The target is Methyltransferase type 12 from Staphylococcus.

Target sequence: MFEKWAERYDETVFNTGNNNEYEDVFDGYATMLEGVVALSSGRVLEIGAGTGNLTQRLIHQNLEVTAIDPSEDMRAIAHQKEGLHVLEGHFLDVPVHTHFDTIVSTFAFHHLNHDSKREALTYLKSFLTEAGHIILVDTMFESEADKARMIKLYSDKGYMNLVEDLETEYYPFKDELNDIVESVGGKAEFERLNTFAWRVRVTF

Starting minibinder sequence: MSEEELAERLLKIIRAMRRFARRLFGDDGESHVRVELLFVRDGDTVVVFFVVINLDTGERAPRAVGYFTEEEARLLQRLFDEDQ

Predicted structure:
Amino acid sequence: MFEKWAERYDETVFNTGNNNEYEDVFDGYATMLEGVVALSSGRVLEIGAGTGNLTQRLIHQNLEVTAIDPSEDMRAIAHQKEGLHVLEGHFLDVPVHTHFDTIVSTFAFHHLNHDSKREALTYLKSFLTEAGHIILVDTMFESEADKARMIKLYSDKGYMNLVEDLETEYYPFKDELNDIVESVGGKAEFERLNTFAWRVRVTF
Amino acid sequence: MSEEELAERLLKIIRAMRRFARRLFGDDGESHVRVELLFVRDGDTVVVFFVVINLDTGERAPRAVGYFTEEEARLLQRLFDEDQ
């Protein structure tokens, strides 16, 4: 019984509709989270905690974490995990008055448009300790040529929902995000994690 | 944790996913939404994502749920299908 269910559940998940389209997007997801944890120290602010996957890892490493997310429903999912307490808040509304050694966010920052990204970085700069830093993991394009290459690659595979997302969601180019960071007096270090995701470390 | 306690936790997660999906693209009944589960294997562990799909526009919004054993992922899929 369970063996047959496992076979069917695998076929349903990976072979029904276009669910396989996003496999490459989340390739190495656990390693990405471990990498953020390894760069985190002291007091940590997590923005866009969502369902608390990164939050859980930070707490398990005994870091002092303040986690925030604007979605009541995402916070409800996170609270099913032992020891998690996620507050209401977002990139422009941090509900505490303290300073952080590390500010982290994974797969949330891209929802902000260009001006909101600048406002968020300016605002969050005020919450950093002197040696503090911001660590972002998110989707971005390295260049116009890289975007065109990805769109062609996934179009050729028939992943048209992923292609539409690449064309319609706001994802920055690397140089655009670098310019935003510099405009608020920061410096950005970029590391590509998979086809889609990058880690950006911002210092001031 | 008993199997019953696990099932209760998973149902809470499923219902929160569905509420999130309705609110993401409209909660007034004008948008049609569907939630699909995506499972990504890493050894004995499964990372579960849900994909919110706006049936009117075709927009898709994936979100990570958490880490599950294969047995937990199978139960999650079964409960998801049954909860409708």

All structures and outcomes here are computed predictions, and none has been tested in the laboratory.

The first variant combines A16E and E36P, and it ranks far lower than the starting design. The binder's Ala16, in helix 1, originally rests against target Ile77, while its Glu36, in strand 1, only grazes target Asn19. The variant cannot be placed reliably on the target, so its contacts are unknown. Either mutation could be responsible: glutamate brings bulk and charge to a hydrophobic contact, and proline removes a backbone hydrogen bond donor from a strand. The starting design remains the parent, the design on which new mutations are made.

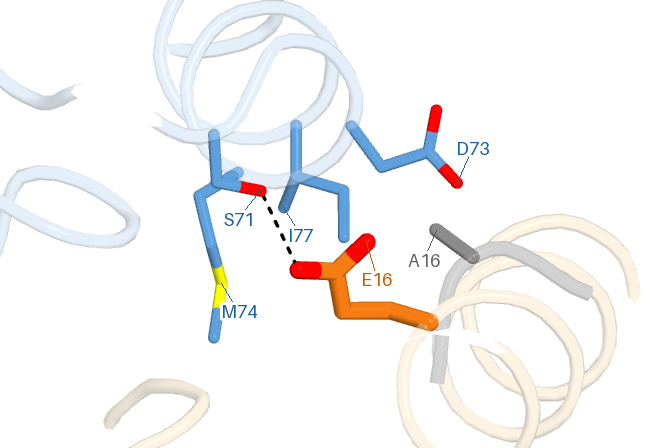
A16E is shown near target Ser71, Asp73, Met74 and Ile77, with the old side chain gray, the new one orange and the target's residues blue. Only one of the repeated predictions is pictured each time, with dashes for its possible hydrogen bonds; some don't hold up in repeat predictions, and the text doesn't count them.

With D42L and R78I, the design is predicted to bind worse than the parent. At binder position 42 in strand 1, leucine merely brushes target Ala30, as aspartate does. In helix 2, Arg78 has no lasting partner, whereas Ile78 lies against target Trp5 and Arg8. Binder Leu38 also gains target Phe26, and binder Pro62 loses target Tyr22. Added contacts do not guarantee improvement, and these do not reveal which mutation is costly.

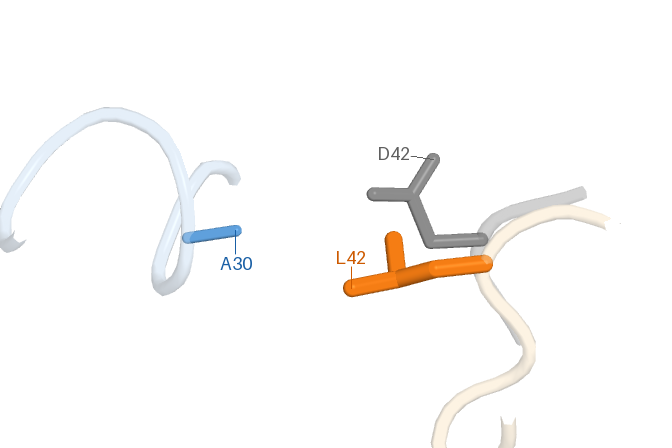
Binder mutation D42L is shown beside target Ala30.

T45E ranks higher and becomes the parent. Neither threonine nor glutamate at this strand 2 position holds a contact with the target, and elsewhere binder Tyr67 stops packing against target Arg57. The contacts do not explain the gain.

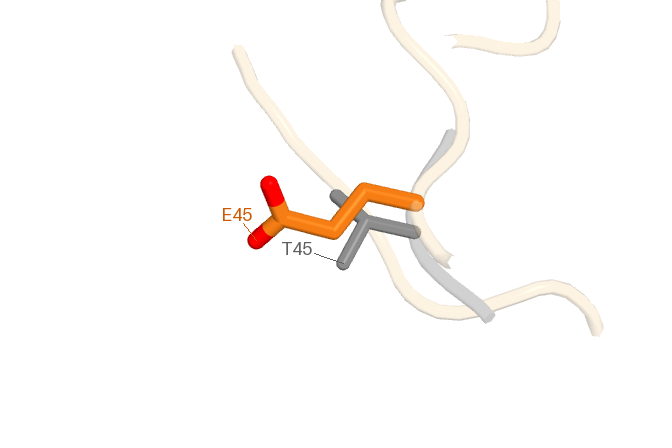
Binder mutation T45E is shown with no target residue near enough to draw.

Pairing D42F with F50W gives a variant that ranks far lower. In the parent, binder Asp42 skims target Ala30, and binder Phe50, in strand 2, sits against target Met74. No dependable arrangement of the complex emerges for the variant. Both mutations add bulk, so crowding is plausible, but it cannot be assigned to either site.

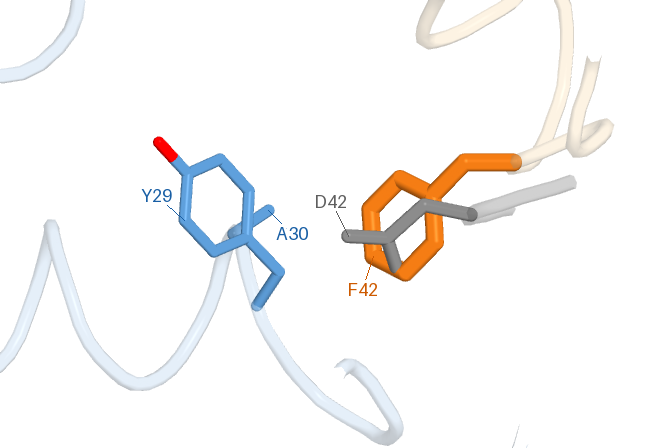
Binder mutation D42F appears with target Tyr29 and Ala30.

The variant carrying E3D and F20M is predicted to bind far worse. Binder position 3 makes no stable target contact with either acid. Further along helix 1, Phe20 lies across target Ser71, Asp73 and Met74 and forms a backbone hydrogen bond to Asp73. Methionine keeps only the Met74 contact, and the binder shifts on the target. A flexible chain may be a poor substitute for a flat ring here, although E3D is not tested separately.

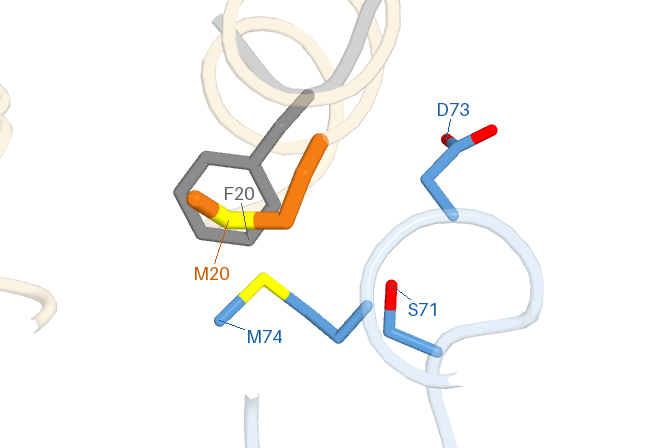
Binder mutation F20M is drawn with target Ser71, Asp73 and Met74.

On its own, R23N ranks lower than the parent. The binder's Arg23, in helix 1, lies against target Glu72 and Asp73 and forms salt bridges with both. Asparagine, shorter and neutral, hardly reaches Asp73. This acidic patch seems to favor a positive charge on a long side chain.

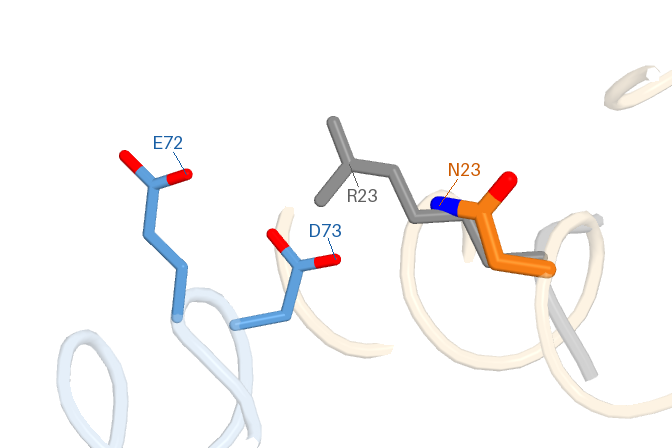
Binder mutation R23N is shown with target Glu72 and Asp73.

Together, L38M and Y67F rank higher, and both join T45E in the parent. In strand 1, Leu38 has only glancing contact with target Asn20 and Tyr22, while Met38 settles against Asn19 and Tyr22. In strand 3, Tyr67 of the outgoing parent leans on target Tyr29, while Phe67 also engages Ala30, Leu33, Asn53 and Arg57. Removing the hydroxyl may let the ring sit more easily in this partly hydrophobic site, and methionine may adapt better to its neighbors. Neither can take the credit alone, especially as Tyr67 reaches those same target residues in the starting design.

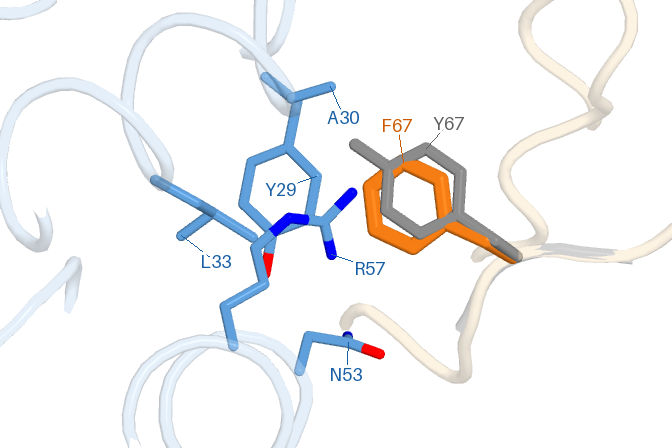
Binder mutation Y67F appears among target Tyr29, Ala30, Leu33, Asn53 and Arg57.

V65S leaves the ranking about the same and is not kept. The binder's Val65, in strand 3, makes backbone hydrogen bonds to target Thr51 and Lys81; serine has only faint contact with these and with Asn53 and Ile77. Elsewhere, helix 1 loses contacts with target Gln80, while its Met17 gains target Met74 and Ile77. The gains may offset the losses.

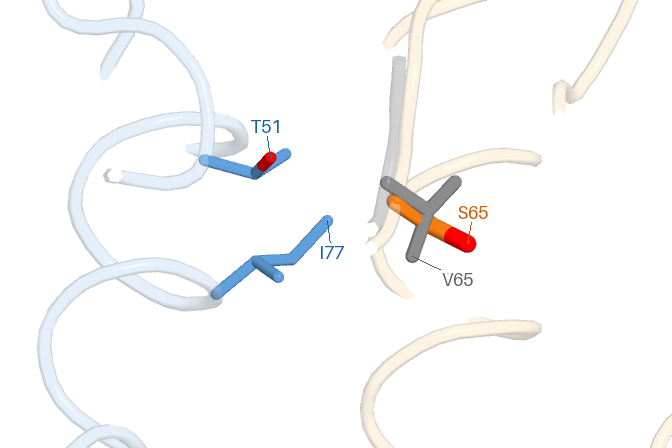
Binder mutation V65S is drawn with target Thr51 and Ile77.

Predicted binding is far worse with F20I and F39I. Binder Ile20 still meets target Asp73 and Met74, but lacks phenylalanine's Ser71 contact and backbone hydrogen bond. In strand 1, Phe39 rests on target Val13 and Phe14, whereas Ile39 has no persistent partner, and the binder changes position. Hydrophobic character alone apparently cannot replace the shape and reach of a ring at one or both sites.

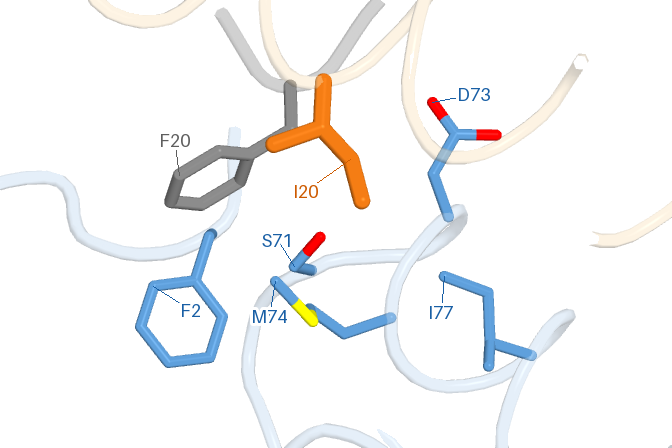
Binder mutation F20I is shown with target Phe2, Ser71, Asp73, Met74 and Ile77.

A variant with F20L and A64G ranks far below the parent. Binder Leu20 touches target Asp73 and Met74 but gives up Ser71 and the hydrogen bond. In strand 3, Gly64 preserves alanine's backbone hydrogen bond to target Thr51 but, having no methyl group, loses the contact with target Tyr29. Poorer packing at either position could account for the drop, and glycine may also loosen the strand.

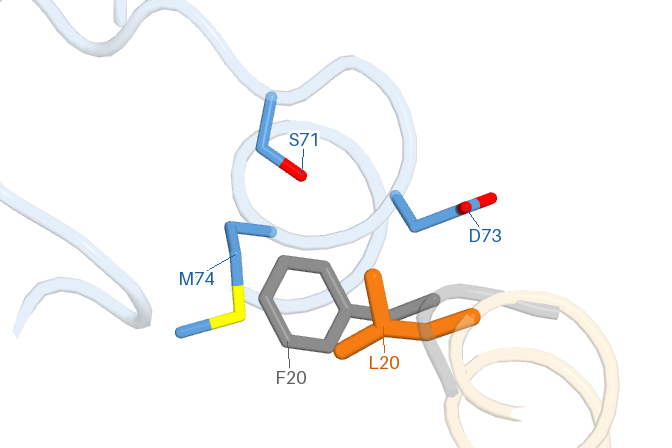
Binder mutation F20L appears beside target Ser71, Asp73 and Met74.

Combining F20G and L37H makes predicted binding far worse. Binder Gly20 retains the backbone hydrogen bond to target Asp73 but none of the ring's packing. In strand 1, Leu37 only grazes target Thr16 and Asn19, while His37 makes a backbone hydrogen bond to Asn19. The binder also moves on the target. Backbone bonds seem unable to make up for the missing ring, though histidine may carry its own cost.

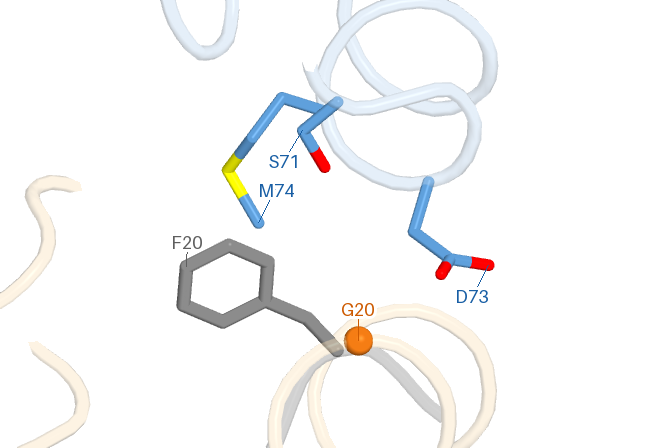
Binder mutation F20G is drawn near target Ser71, Asp73 and Met74.

F20W with F39T ranks far lower. Binder Trp20 keeps the hydrogen bond to target Asp73 and lies against Asp73 and Met74, but no longer against Ser71. Binder Thr39 holds on to target Phe14 and loses Val13. The binder's Phe50 also parts from target Met74. The larger ring may disturb nearby packing, or threonine may be too small and polar for its hydrophobic neighbors.

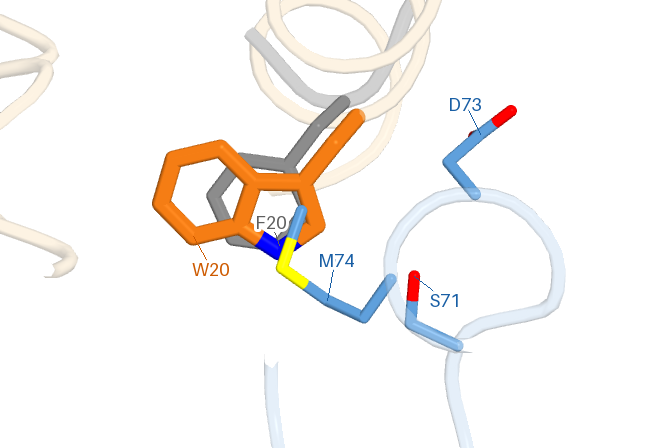
Binder mutation F20W is shown alongside target Ser71, Asp73 and Met74.

When F20V accompanies R74H, the variant is predicted to bind far worse. Binder Val20 contacts target Asp73 and Met74 without the parent's Ser71 contact or hydrogen bond. In helix 2, Arg74 forms a salt bridge with target Asp10 and lies against Phe14; His74 exchanges these for contacts with target Trp5 and Tyr9. A ring and a salt bridge disappear together, so their effects cannot be separated.

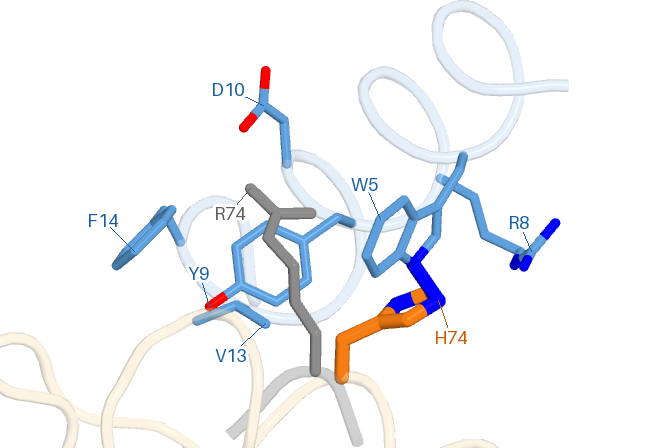
Binder mutation R74H appears with target Trp5, Arg8, Tyr9, Asp10, Val13 and Phe14.

M38S ranks about level with the parent, which keeps its methionine. Binder Met38 rests against target Asn19 and Tyr22, whereas serine makes a hydrogen bond to the Asn19 backbone. The binder shifts, and its Phe49 and Val51 pick up target Tyr22, while some contacts with target Gln80 are lost. Position 38 seems tolerant, perhaps because other residues can take over its packing.

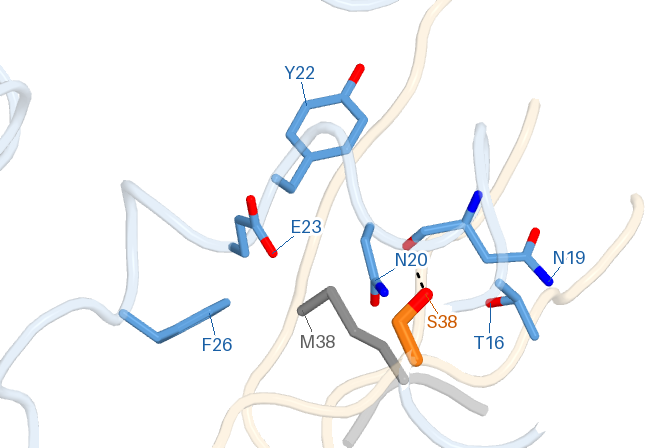
Binder mutation M38S is drawn with target Thr16, Asn19, Asn20, Tyr22, Glu23 and Phe26.

The single mutation F67L ranks far lower. Binder Phe67 spans target Tyr29, Ala30, Leu33, Asn53 and Arg57, and leucine retains only Ala30. Here the cost belongs to one position. A broad ring probably reaches across this site in a way that a smaller, branched side chain cannot.

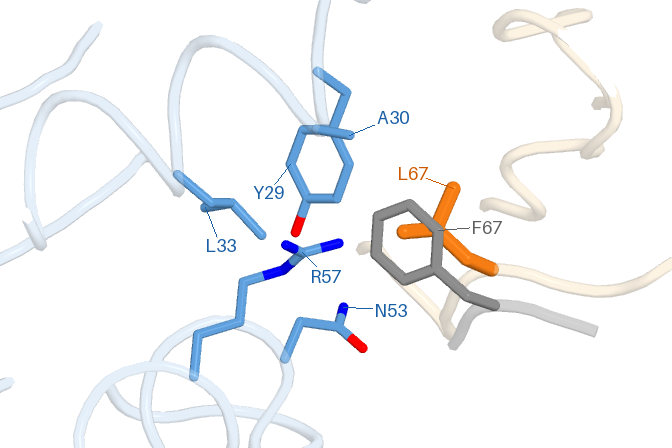
Binder mutation F67L is shown among target Tyr29, Ala30, Leu33, Asn53 and Arg57.

The variant with E59K and Q77K is predicted to bind better, and both mutations pass into the parent. In strand 3, binder Glu59 puts a negative charge near target Glu169; lysine turns that likely repulsion into a salt bridge. Binder position 77, in helix 2, has no consistent target contact before or after. The charge reversal is the more evident explanation, although no variant isolates it.

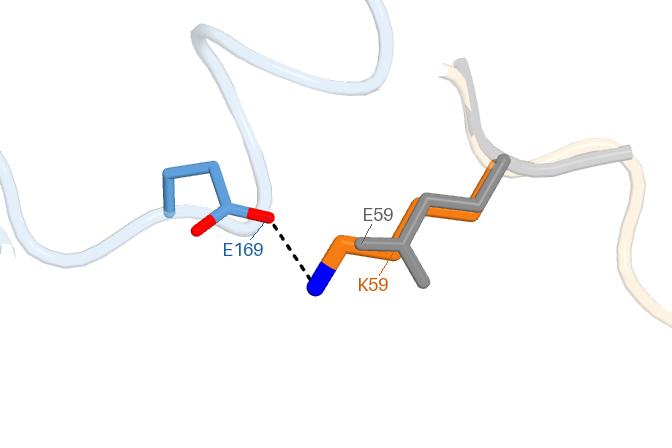
Binder mutation E59K appears next to target Glu169.

With F20Y, the ranking is essentially unchanged, and the parent keeps phenylalanine. Binder Tyr20 reproduces the contacts with target Ser71, Asp73 and Met74, including the backbone hydrogen bond. Every other replacement at this position loses Ser71 and ranks far lower, which suggests that a single six-membered aromatic ring fits best. Each of those variants carries a second mutation, however, so the evidence is indirect.

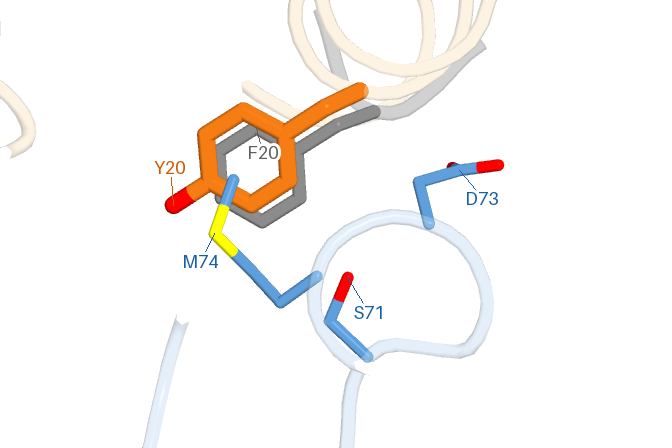
Binder mutation F20Y is drawn beside target Ser71, Asp73 and Met74.

R23W is predicted to bind worse. Binder Trp23 leans on target Ser71 in place of arginine's salt bridges with Glu72 and Asp73, and binder Phe20 loses its packing against Asp73. A small neutral residue and a large one both fall short at position 23, which points to the charge as the useful feature.

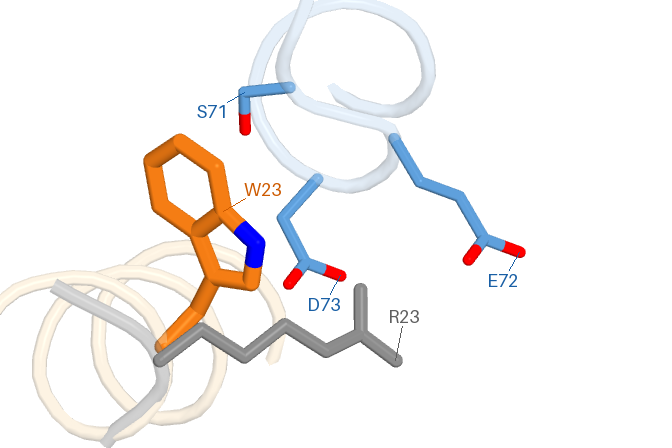
Binder mutation R23W is shown with target Ser71, Glu72 and Asp73.

The best design overall carries L38M, T45E, E59K, Y67F and Q77K. It ranks far higher than the starting design, and its interface is predicted with confidence.

Final sequence: MSEEELAERLLKIIRAMRRFARRLFGDDGESHVRVELMFVRDGDEVVVFFVVINLDTGKRAPRAVGFFTEEEARLLKRLFDEDQ

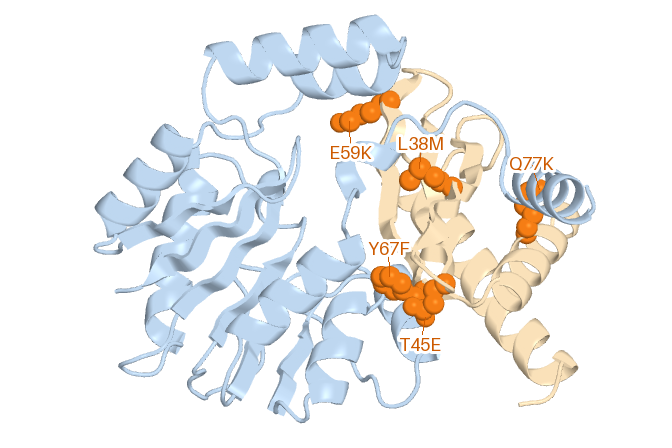
The whole final complex is shown with the target pale blue, the binder pale orange and the side chains that differ from the start as orange spheres.

Against this target, the predictions favor aromatic packing supported by complementary charges. Binder position 67 does best with phenylalanine, reaching target Tyr29, Ala30, Leu33, Asn53 and Arg57. Position 20 suits phenylalanine or tyrosine over target Ser71, Asp73 and Met74. Positive side chains are favored opposite the target's acids: arginine at 23 for Glu72 and Asp73, and probably lysine at 59 for Glu169.

The remaining interface is less directly tested. Binder Ile13 and Ala16 cover target Ile77, Phe39 meets target Phe14, and Phe50 meets target Met74. Binder Val47, Phe49, Pro62 and Ala64 line the target's aromatic surface of Tyr22, Phe26 and Tyr29, while strand 3 adds backbone hydrogen bonds to target Thr51 and Lys81. Binder positions 38 and 65 each tolerate serine, and glutamate is favored at 45 for reasons the contacts do not show.

The predictions argue most directly against leucine at binder position 67 and against neutral replacements for Arg23. From paired mutations, they also suggest avoiding nonaromatic residues or tryptophan at 20, smaller side chains at 39, added bulk at 42 and 50, and a charge at 16 combined with proline in strand 1.